Interviewer: What is the target?

Designer: It is a protein containing a PTS EIIA type-2 domain. The site combines a helical face, hydrophobic and basic side chains together, with neighboring loops and a strand.

Interviewer: The target sequence is: MTLIKSNNIFMDRNFTTLKEVMDFLSEQAIALGISDDQEAIYKSLIKREAEGSTGMMEGFAIPHAKDSSIKHTDIVIIQLNKKIEWESLDGGGIDFVIALFVPDSDAGTTHLKLLSQVARLLLHKDVTNGLKRAQSAEEIEKLLNEKLEEN

The starting binder, a 69-residue minibinder, is: SLEEKIRLIVKFFLQHLPIDMGFSKKQVKKVEKAINYVMDGEDDKAEELIDKMNDEEKKAANTIVDFAQ

Here is the predicted structure of the unmutated complex.
């Protein structure tokens, strides 16, 4: 199971557009040591989004990047302080972002399995309610890692 | 409902297969058919179709089946 680190979790951000979120994710990919190539990450995120929006349901989106510059599989989380416009399966806006970063060398099955594990967590009301109620990165870290280990 | 959520997320996964795994439209339709069999309770038909898939198709189909159950 991939462990989610509190340093990768960003609380109460006031971004207002999808572009701001993608810019931030690209910046954090560098700051967190996920990649050496910020532009490649941004382009990967935008290209993926354009080919079919990564907004899911109930305010959650799972944007993801697959690129040769990605050094290891990692997850970055952003809790937004208000819903922003982002195409989604249920037509609602997005206020919780769970971004996946996967190396090209492991992308196929590993990517789909990680996406499936994250999506399964979002089926459970105790998880989604817990994420919405969380007051700190450490609360989100504990909740998600415990649930990922159980599955 | 939980079933409605699962069906939406399955649709999400199927939309991602060409991009994430390089699947052709035919490959996506084959995986979708197997998932529909599982969702409709026709497990024997799903198994027969999956058994005929190549290794990458099987991995994708089994991952999505595991999600849907």
């Amino acid at each position: 199971m991939t462990l989610i680190k509190s340093n990768n979790i960003f609380m109460d951000r006031n971004f207002t557009t999808l572009k701001e979120v993608m810019d931030f994710l690209s910046e954090q990919a560098i700051a967190l040591g996920i990649s050496d190539d910020q532009e490649a990450i941004y382009k990967s995120l935008i290209k993926r989004e354009a080919e079919g929006s990564t907004g899911m349901m109930e305010g959650f989106a799972i944007p993801h990047a697959k690129d040769s510059s990605i050094k290891h599989t990692d997850i970055v989380i952003i809790q937004l302080n208000k819903k922003i416009e982002w195409e989604s399966l249920d037509g609602g806006g997005i206020d919780f972002v769970i971004a996946l970063f996967v190396p090209d060398s492991d992308a196929g099955t590993t990517h789909l399995k990680l996406l499936s594990q994250v999506a399964r967590l979002l089926l459970h009301k105790d998880v989604t309610n817990g994420l919405k109620r969380a007051q700190s990165a450490e609360e989100i870290e504990k909740l998600l890692n415990e649930k990922l280990e159980e599955n | 409902s939980l079933e409605e959520k699962i069906r939406l997320i399955v649709k999400f996964f199927l939309q991602h297969l060409p991009i994430d795994m390089g699947f052709s439209k035919k490959q996506v339709k084959k995986v979708e058919k197997a998932i529909n069999y599982v969702m409709d309770g026709e497990d024997d038909k799903a198994e027969e179709l999956i058994d005929k898939m190549n290794d990458e198709e099987k991995k994708a189909a089994n991952t999505i089946v595991d999600f849907a159950q």

How do they meet?

Designer: The binder's first helix lies across the target's M56, M57, L115 and L123, while its fourth meets L112, K113 and R120. All structures and binding effects here are computed, and none has been checked by experiment.

Interviewer: What does K5L/D66T do to the binder?

Designer: It is far inferior by the score. In the parent sequence, K5 forms a salt bridge with the target's E58 and rests against M57, while D66 has a backbone hydrogen bond with the target's R120. Leucine cannot keep that salt bridge, but the variant has no reliable placement, so the cause is uncertain.

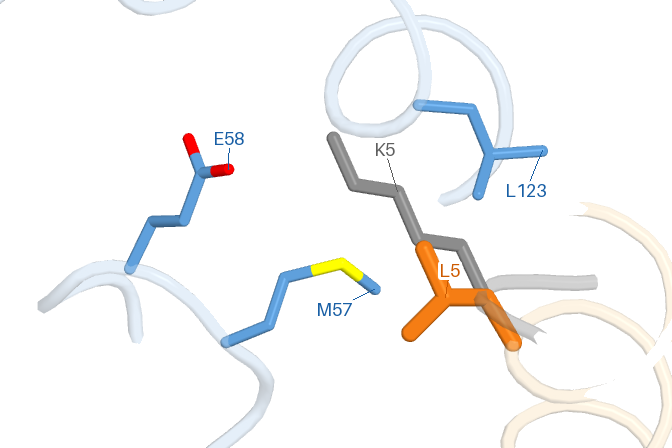
K5L near the target's M57, E58 and L123, with the old side chain gray, the new one orange and target residues blue. Here and below, any dashes link polar atoms that lie close in one sampled model; a bond that most other predictions lack is treated as absent in the text.

Interviewer: And L17E/Q69E?

Designer: Predicted affinity decreases. L17 only grazes the target's L112, whereas E17 gains a salt bridge to R48 and hydrogen bonds to H64 and H111. However, the binder's H16 loses its own bond to H64, and I19 leaves the target's R48 and E51. Position 69 stays marginal. The new polar contacts may simply displace useful ones.

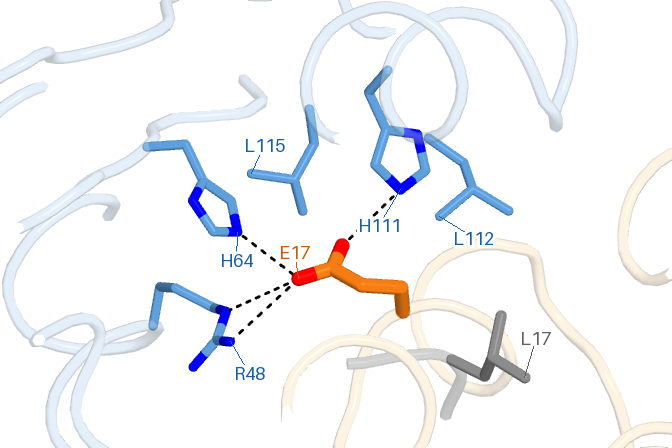
L17E with the target's R48, H64, H111, L112 and L115.

Interviewer: How does K5L/L17F fare?

Designer: It comes out far behind in the prediction, again without a trustworthy binding arrangement. Both designs containing K5L give up the salt bridge to the target's E58, which makes that mutation a suspect, though neither isolates it.

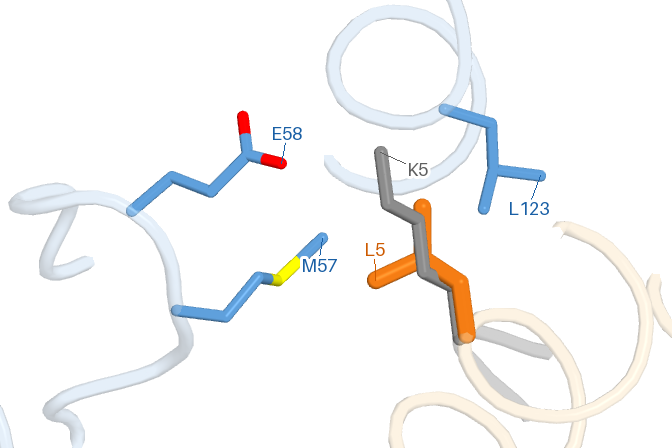
K5L beside the target's M57, E58 and L123.

Interviewer: What about H16F/A60T?

Designer: That design is predicted to bind more tightly and becomes the parent sequence. F16 trades histidine's hydrogen bond to the target's H64 for packing against R48, G52, T54 and H64. T60, like the alanine, hardly reaches the target, and the binder's F67 adds contact with S116. Broader burial of the ring is a plausible explanation, but the two mutations cannot be separated.

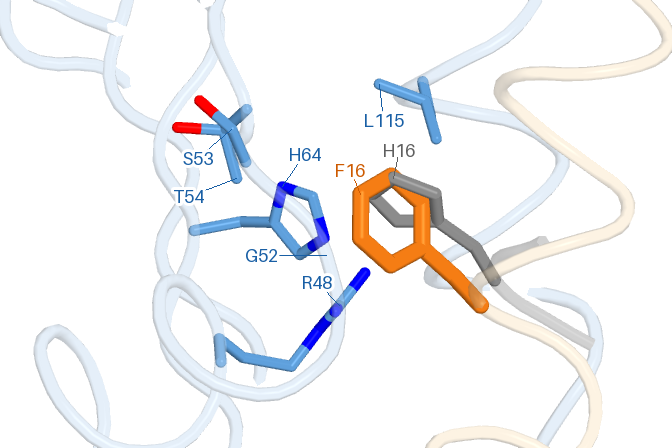
H16F among the target's R48, G52, T54 and H64.

Interviewer: What happens with F13L?

Designer: Predicted affinity is essentially unchanged, so the parent sequence stands. Leucine keeps phenylalanine's contacts with the target's L112, L115 and S116. It no longer reaches A119, but the binder's I9 now does. An aromatic ring seems dispensable here.

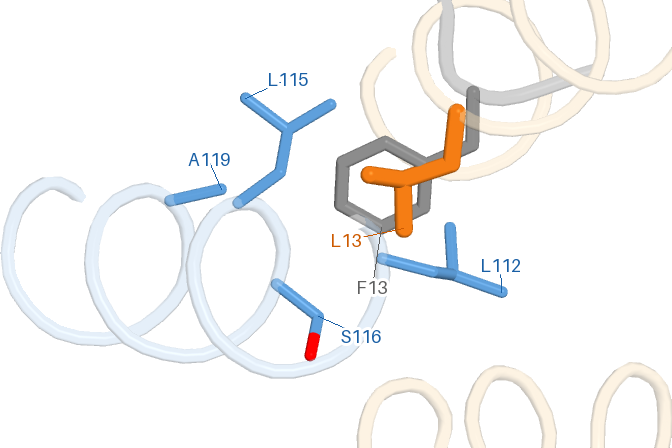
F13L facing the target's L112, L115, S116 and A119.

Interviewer: And I9Y?

Designer: It is expected to be a stronger binder, and it is carried forward. Tyrosine retains isoleucine's contacts with the target's M56, M57 and L123 and extends to A119, while the binder's F16 picks up L115. The larger side chain may fill this hydrophobic patch more completely.

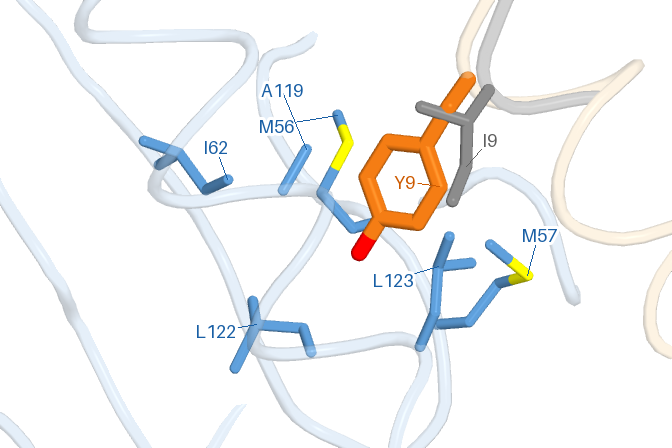
I9Y with the target's M56, M57, A119 and L123.

Interviewer: How does F67H compare?

Designer: Predicted affinity decreases sharply. F67 covers the target's S116, A119, R120 and L123, with a backbone hydrogen bond to R120. Histidine keeps only the packing with S116 and R120. The binder's L2 and I6 also leave L123, and Y9 leaves M57, despite some new contacts around the target's L89. A smaller, more polar ring probably cannot hold the hydrophobic cluster around L123 together.

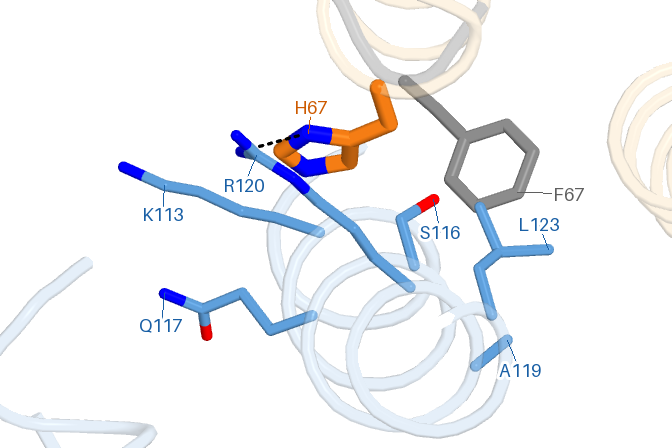
F67H near the target's S116, A119, R120 and L123.

Interviewer: What does F12W do?

Designer: It is inferior by the score. Tryptophan keeps phenylalanine's contacts with the target's T54, M56 and L115, adds I62 and L89, and hydrogen bonds to the backbone of S53. It loses H64, and the binder's Y9 loses A119. The contacts do not clearly explain the decline, though the bulkier ring may shift the helix.

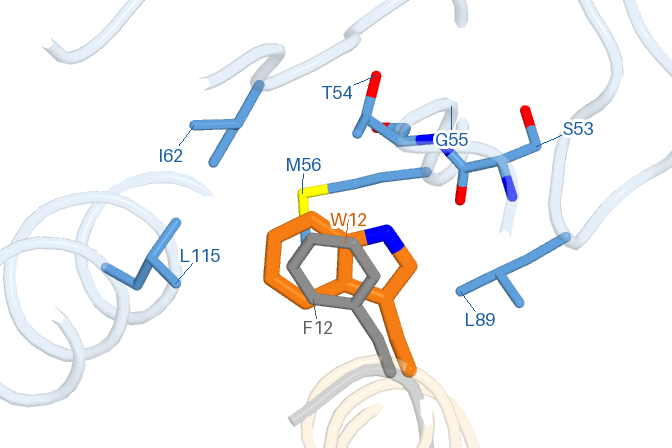
F12W with the target's S53, T54, M56, I62, L89 and L115.

Interviewer: And Y9F/F13W?

Designer: This one is predicted to bind much more weakly. F9 lacks tyrosine's contact with the target's L123, and W13 lacks phenylalanine's with A119. The binder's F16, T63 and I64 also lose contacts along that target helix, although D20 gains a salt bridge to R48. Tryptophan may crowd the helix, but the missing hydroxyl at position 9 could matter too.

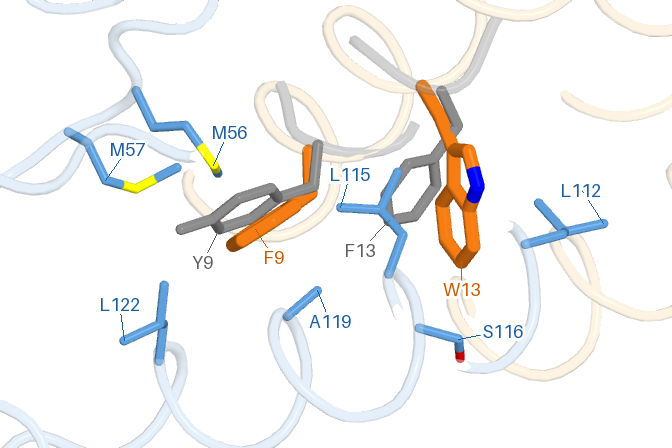
Y9F/F13W against the target's M56, M57, L112, L115, S116 and A119.

Interviewer: What is the result for F12P/L17V?

Designer: It is far inferior by the score, and its position on the target is unresolved. F12 normally sits against the target's T54, M56, H64 and L115, while L17 just brushes L112. Proline removes the ring and a backbone hydrogen bond donor, so it plausibly disrupts the first helix. Valine's share is unknown.

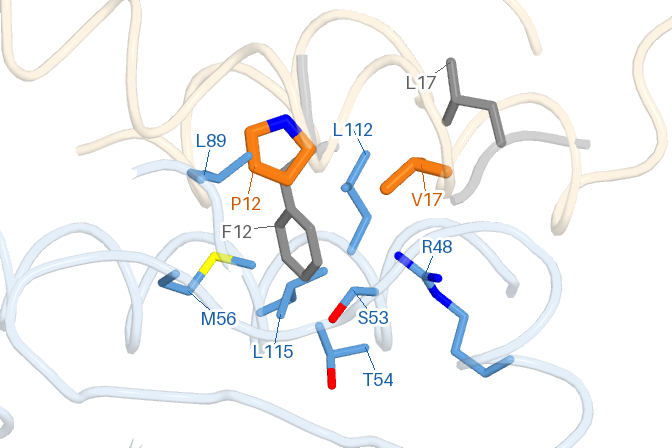
F12P/L17V laid onto the parent's pose, near the target's T54, M56, L112 and L115.

Interviewer: How about F13L/T63I?

Designer: It comes out ahead in the prediction and replaces the parent sequence. I63 keeps threonine's contacts with the target's L112 and K113 and adds T109, while L13 retains only L115 and S116. The binder's K5 gains a hydrogen bond to the backbone of L122, Y9 reaches L89, and D20 forms a salt bridge with R48. F13L alone makes little difference in an earlier parent, so I suspect the more hydrophobic I63 helps, though the pair may cooperate.

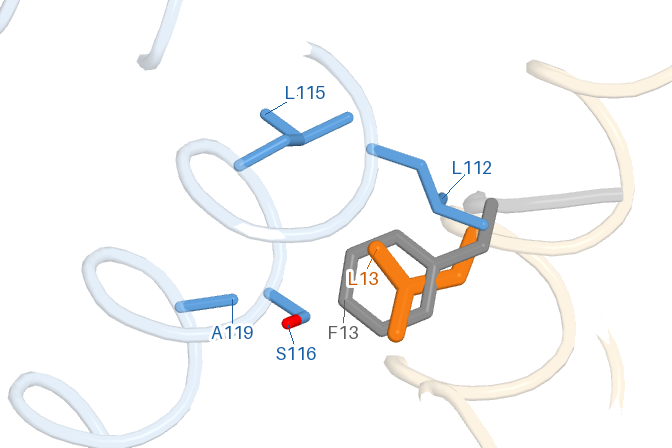
F13L beside the target's L112, L115, S116 and A119.

Interviewer: What follows from Y9I/V38A?

Designer: It is about level by the score, so the parent sequence stays. Isoleucine keeps the target's M56, M57, A119 and L123 but gives up L89, which the binder's F12 takes over. K5 loses its hold on L122 and L123, and position 38 has no consistent target contact either way. Tyrosine's earlier advantage may depend on its neighbors.

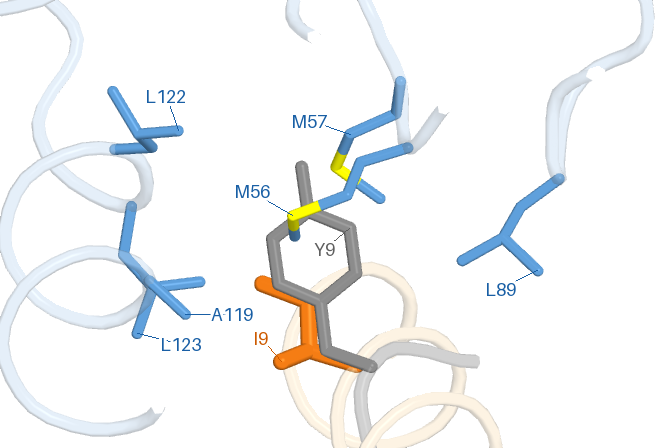
Y9I with the target's M56, M57, L89, A119 and L123.

Interviewer: And Y9E/F12Q?

Designer: Predicted affinity barely changes, and neither mutation is kept. E9 retains only the target's M56 and A119. Q12 exchanges packing against T54, M56 and L115 for contact with L89 and a hydrogen bond to the backbone of G55. The binder's D20 also gains a hydrogen bond to H64. Polar contacts may offset the lost packing, so neither ring appears indispensable.

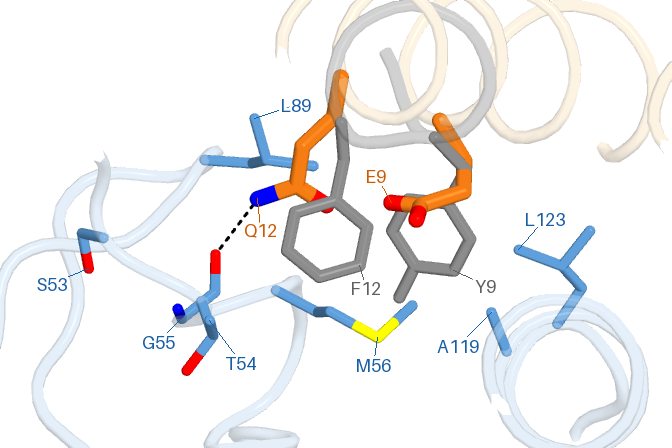
Y9E/F12Q near the target's T54, G55, M56, L89 and A119.

Interviewer: What does Q69N do?

Designer: It roughly ties with the parent sequence in the prediction and is not adopted. Q69 has a backbone hydrogen bond with the target's R120, which N69 scarcely contacts. That bond at the binder's tip probably contributes little.

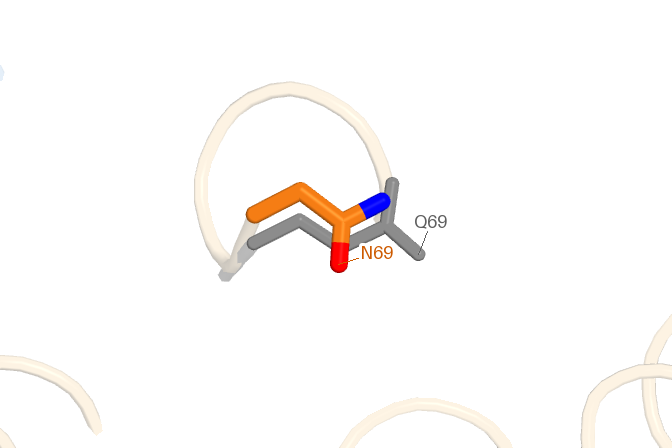
Q69N, with no target residue close enough to draw.

Interviewer: And E48V?

Designer: It is predicted to bind about as tightly, so E48 remains. This position in the binder's third helix makes no lasting target contact as glutamate or valine, which fits the result.

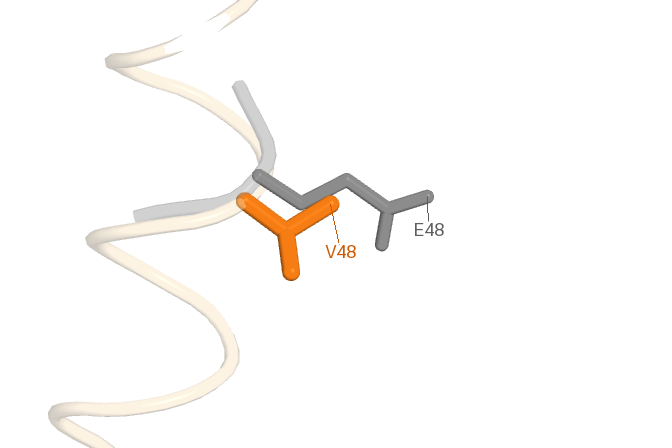
E48V, with no target residue near enough to show.

Interviewer: What about I6K/Y9I?

Designer: It is expected to be a weaker binder and is set aside. K6 still touches the target's L123, and I9 again gives up L89. The binder's K5 loses its bond to L122, and F16 moves from H111 and L112 toward R48. Since Y9I is tolerated alongside V38A, the likelier cause is placing a charge against hydrophobic L123.

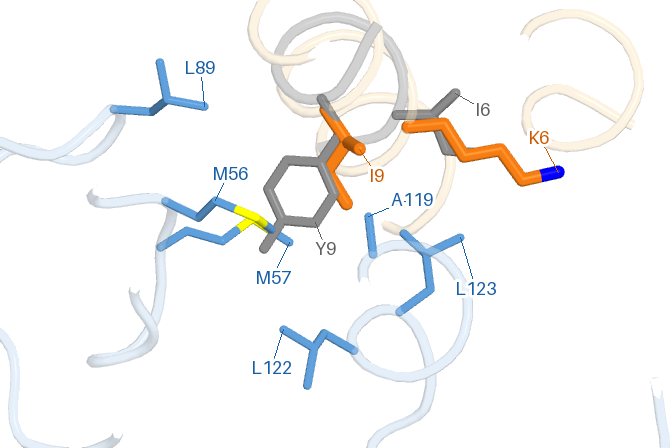
I6K/Y9I with the target's M56, M57, L89, A119, L122 and L123.

Interviewer: Which design is best overall?

Designer: The one carrying I9Y/F13L/H16F/A60T/T63I. It is far superior to the start by the score, and its interface is modeled with confidence.

Its sequence is: SLEEKIRLYVKFLLQFLPIDMGFSKKQVKKVEKAINYVMDGEDDKAEELIDKMNDEEKKTANIIVDFAQ

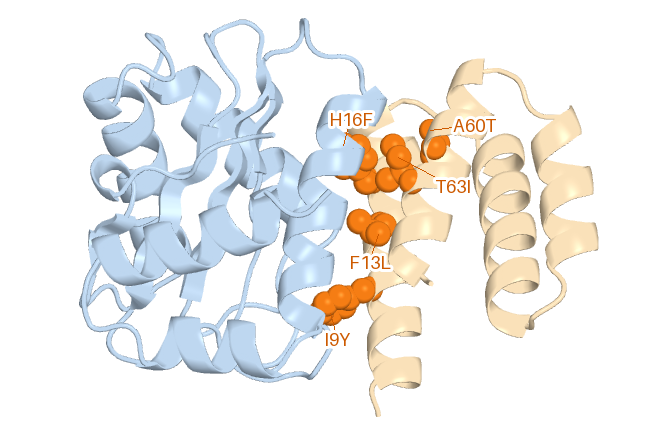
The final complex, with the target pale blue, the binder pale orange and the side chains that differ from the start as orange spheres.

Interviewer: So what does this target want from a binder?

Designer: The predictions favor hydrophobic coverage of its helix from T109 to L123. Around L123, that means the binder's L2, I6 and especially F67. Toward L112 and L115, they favor leucine or phenylalanine at binder position 13, phenylalanine at 16 and isoleucine at 63, although the last two arrive paired with other mutations. Y9 and F12 cover the loop around the target's M56, but isoleucine at 9, or E9 with Q12, scores similarly in the final design.

At the edges, the favored design has salt bridges from the binder's K5 to E58 and from D20 to R48. The predictions argue against histidine at 67 and tryptophan at 12. From paired mutations, they also caution against leucine at 5, lysine at 6, proline at 12, tryptophan at 13 and glutamate at 17. Extra contacts alone do not ensure tighter predicted binding, particularly when existing ones are displaced.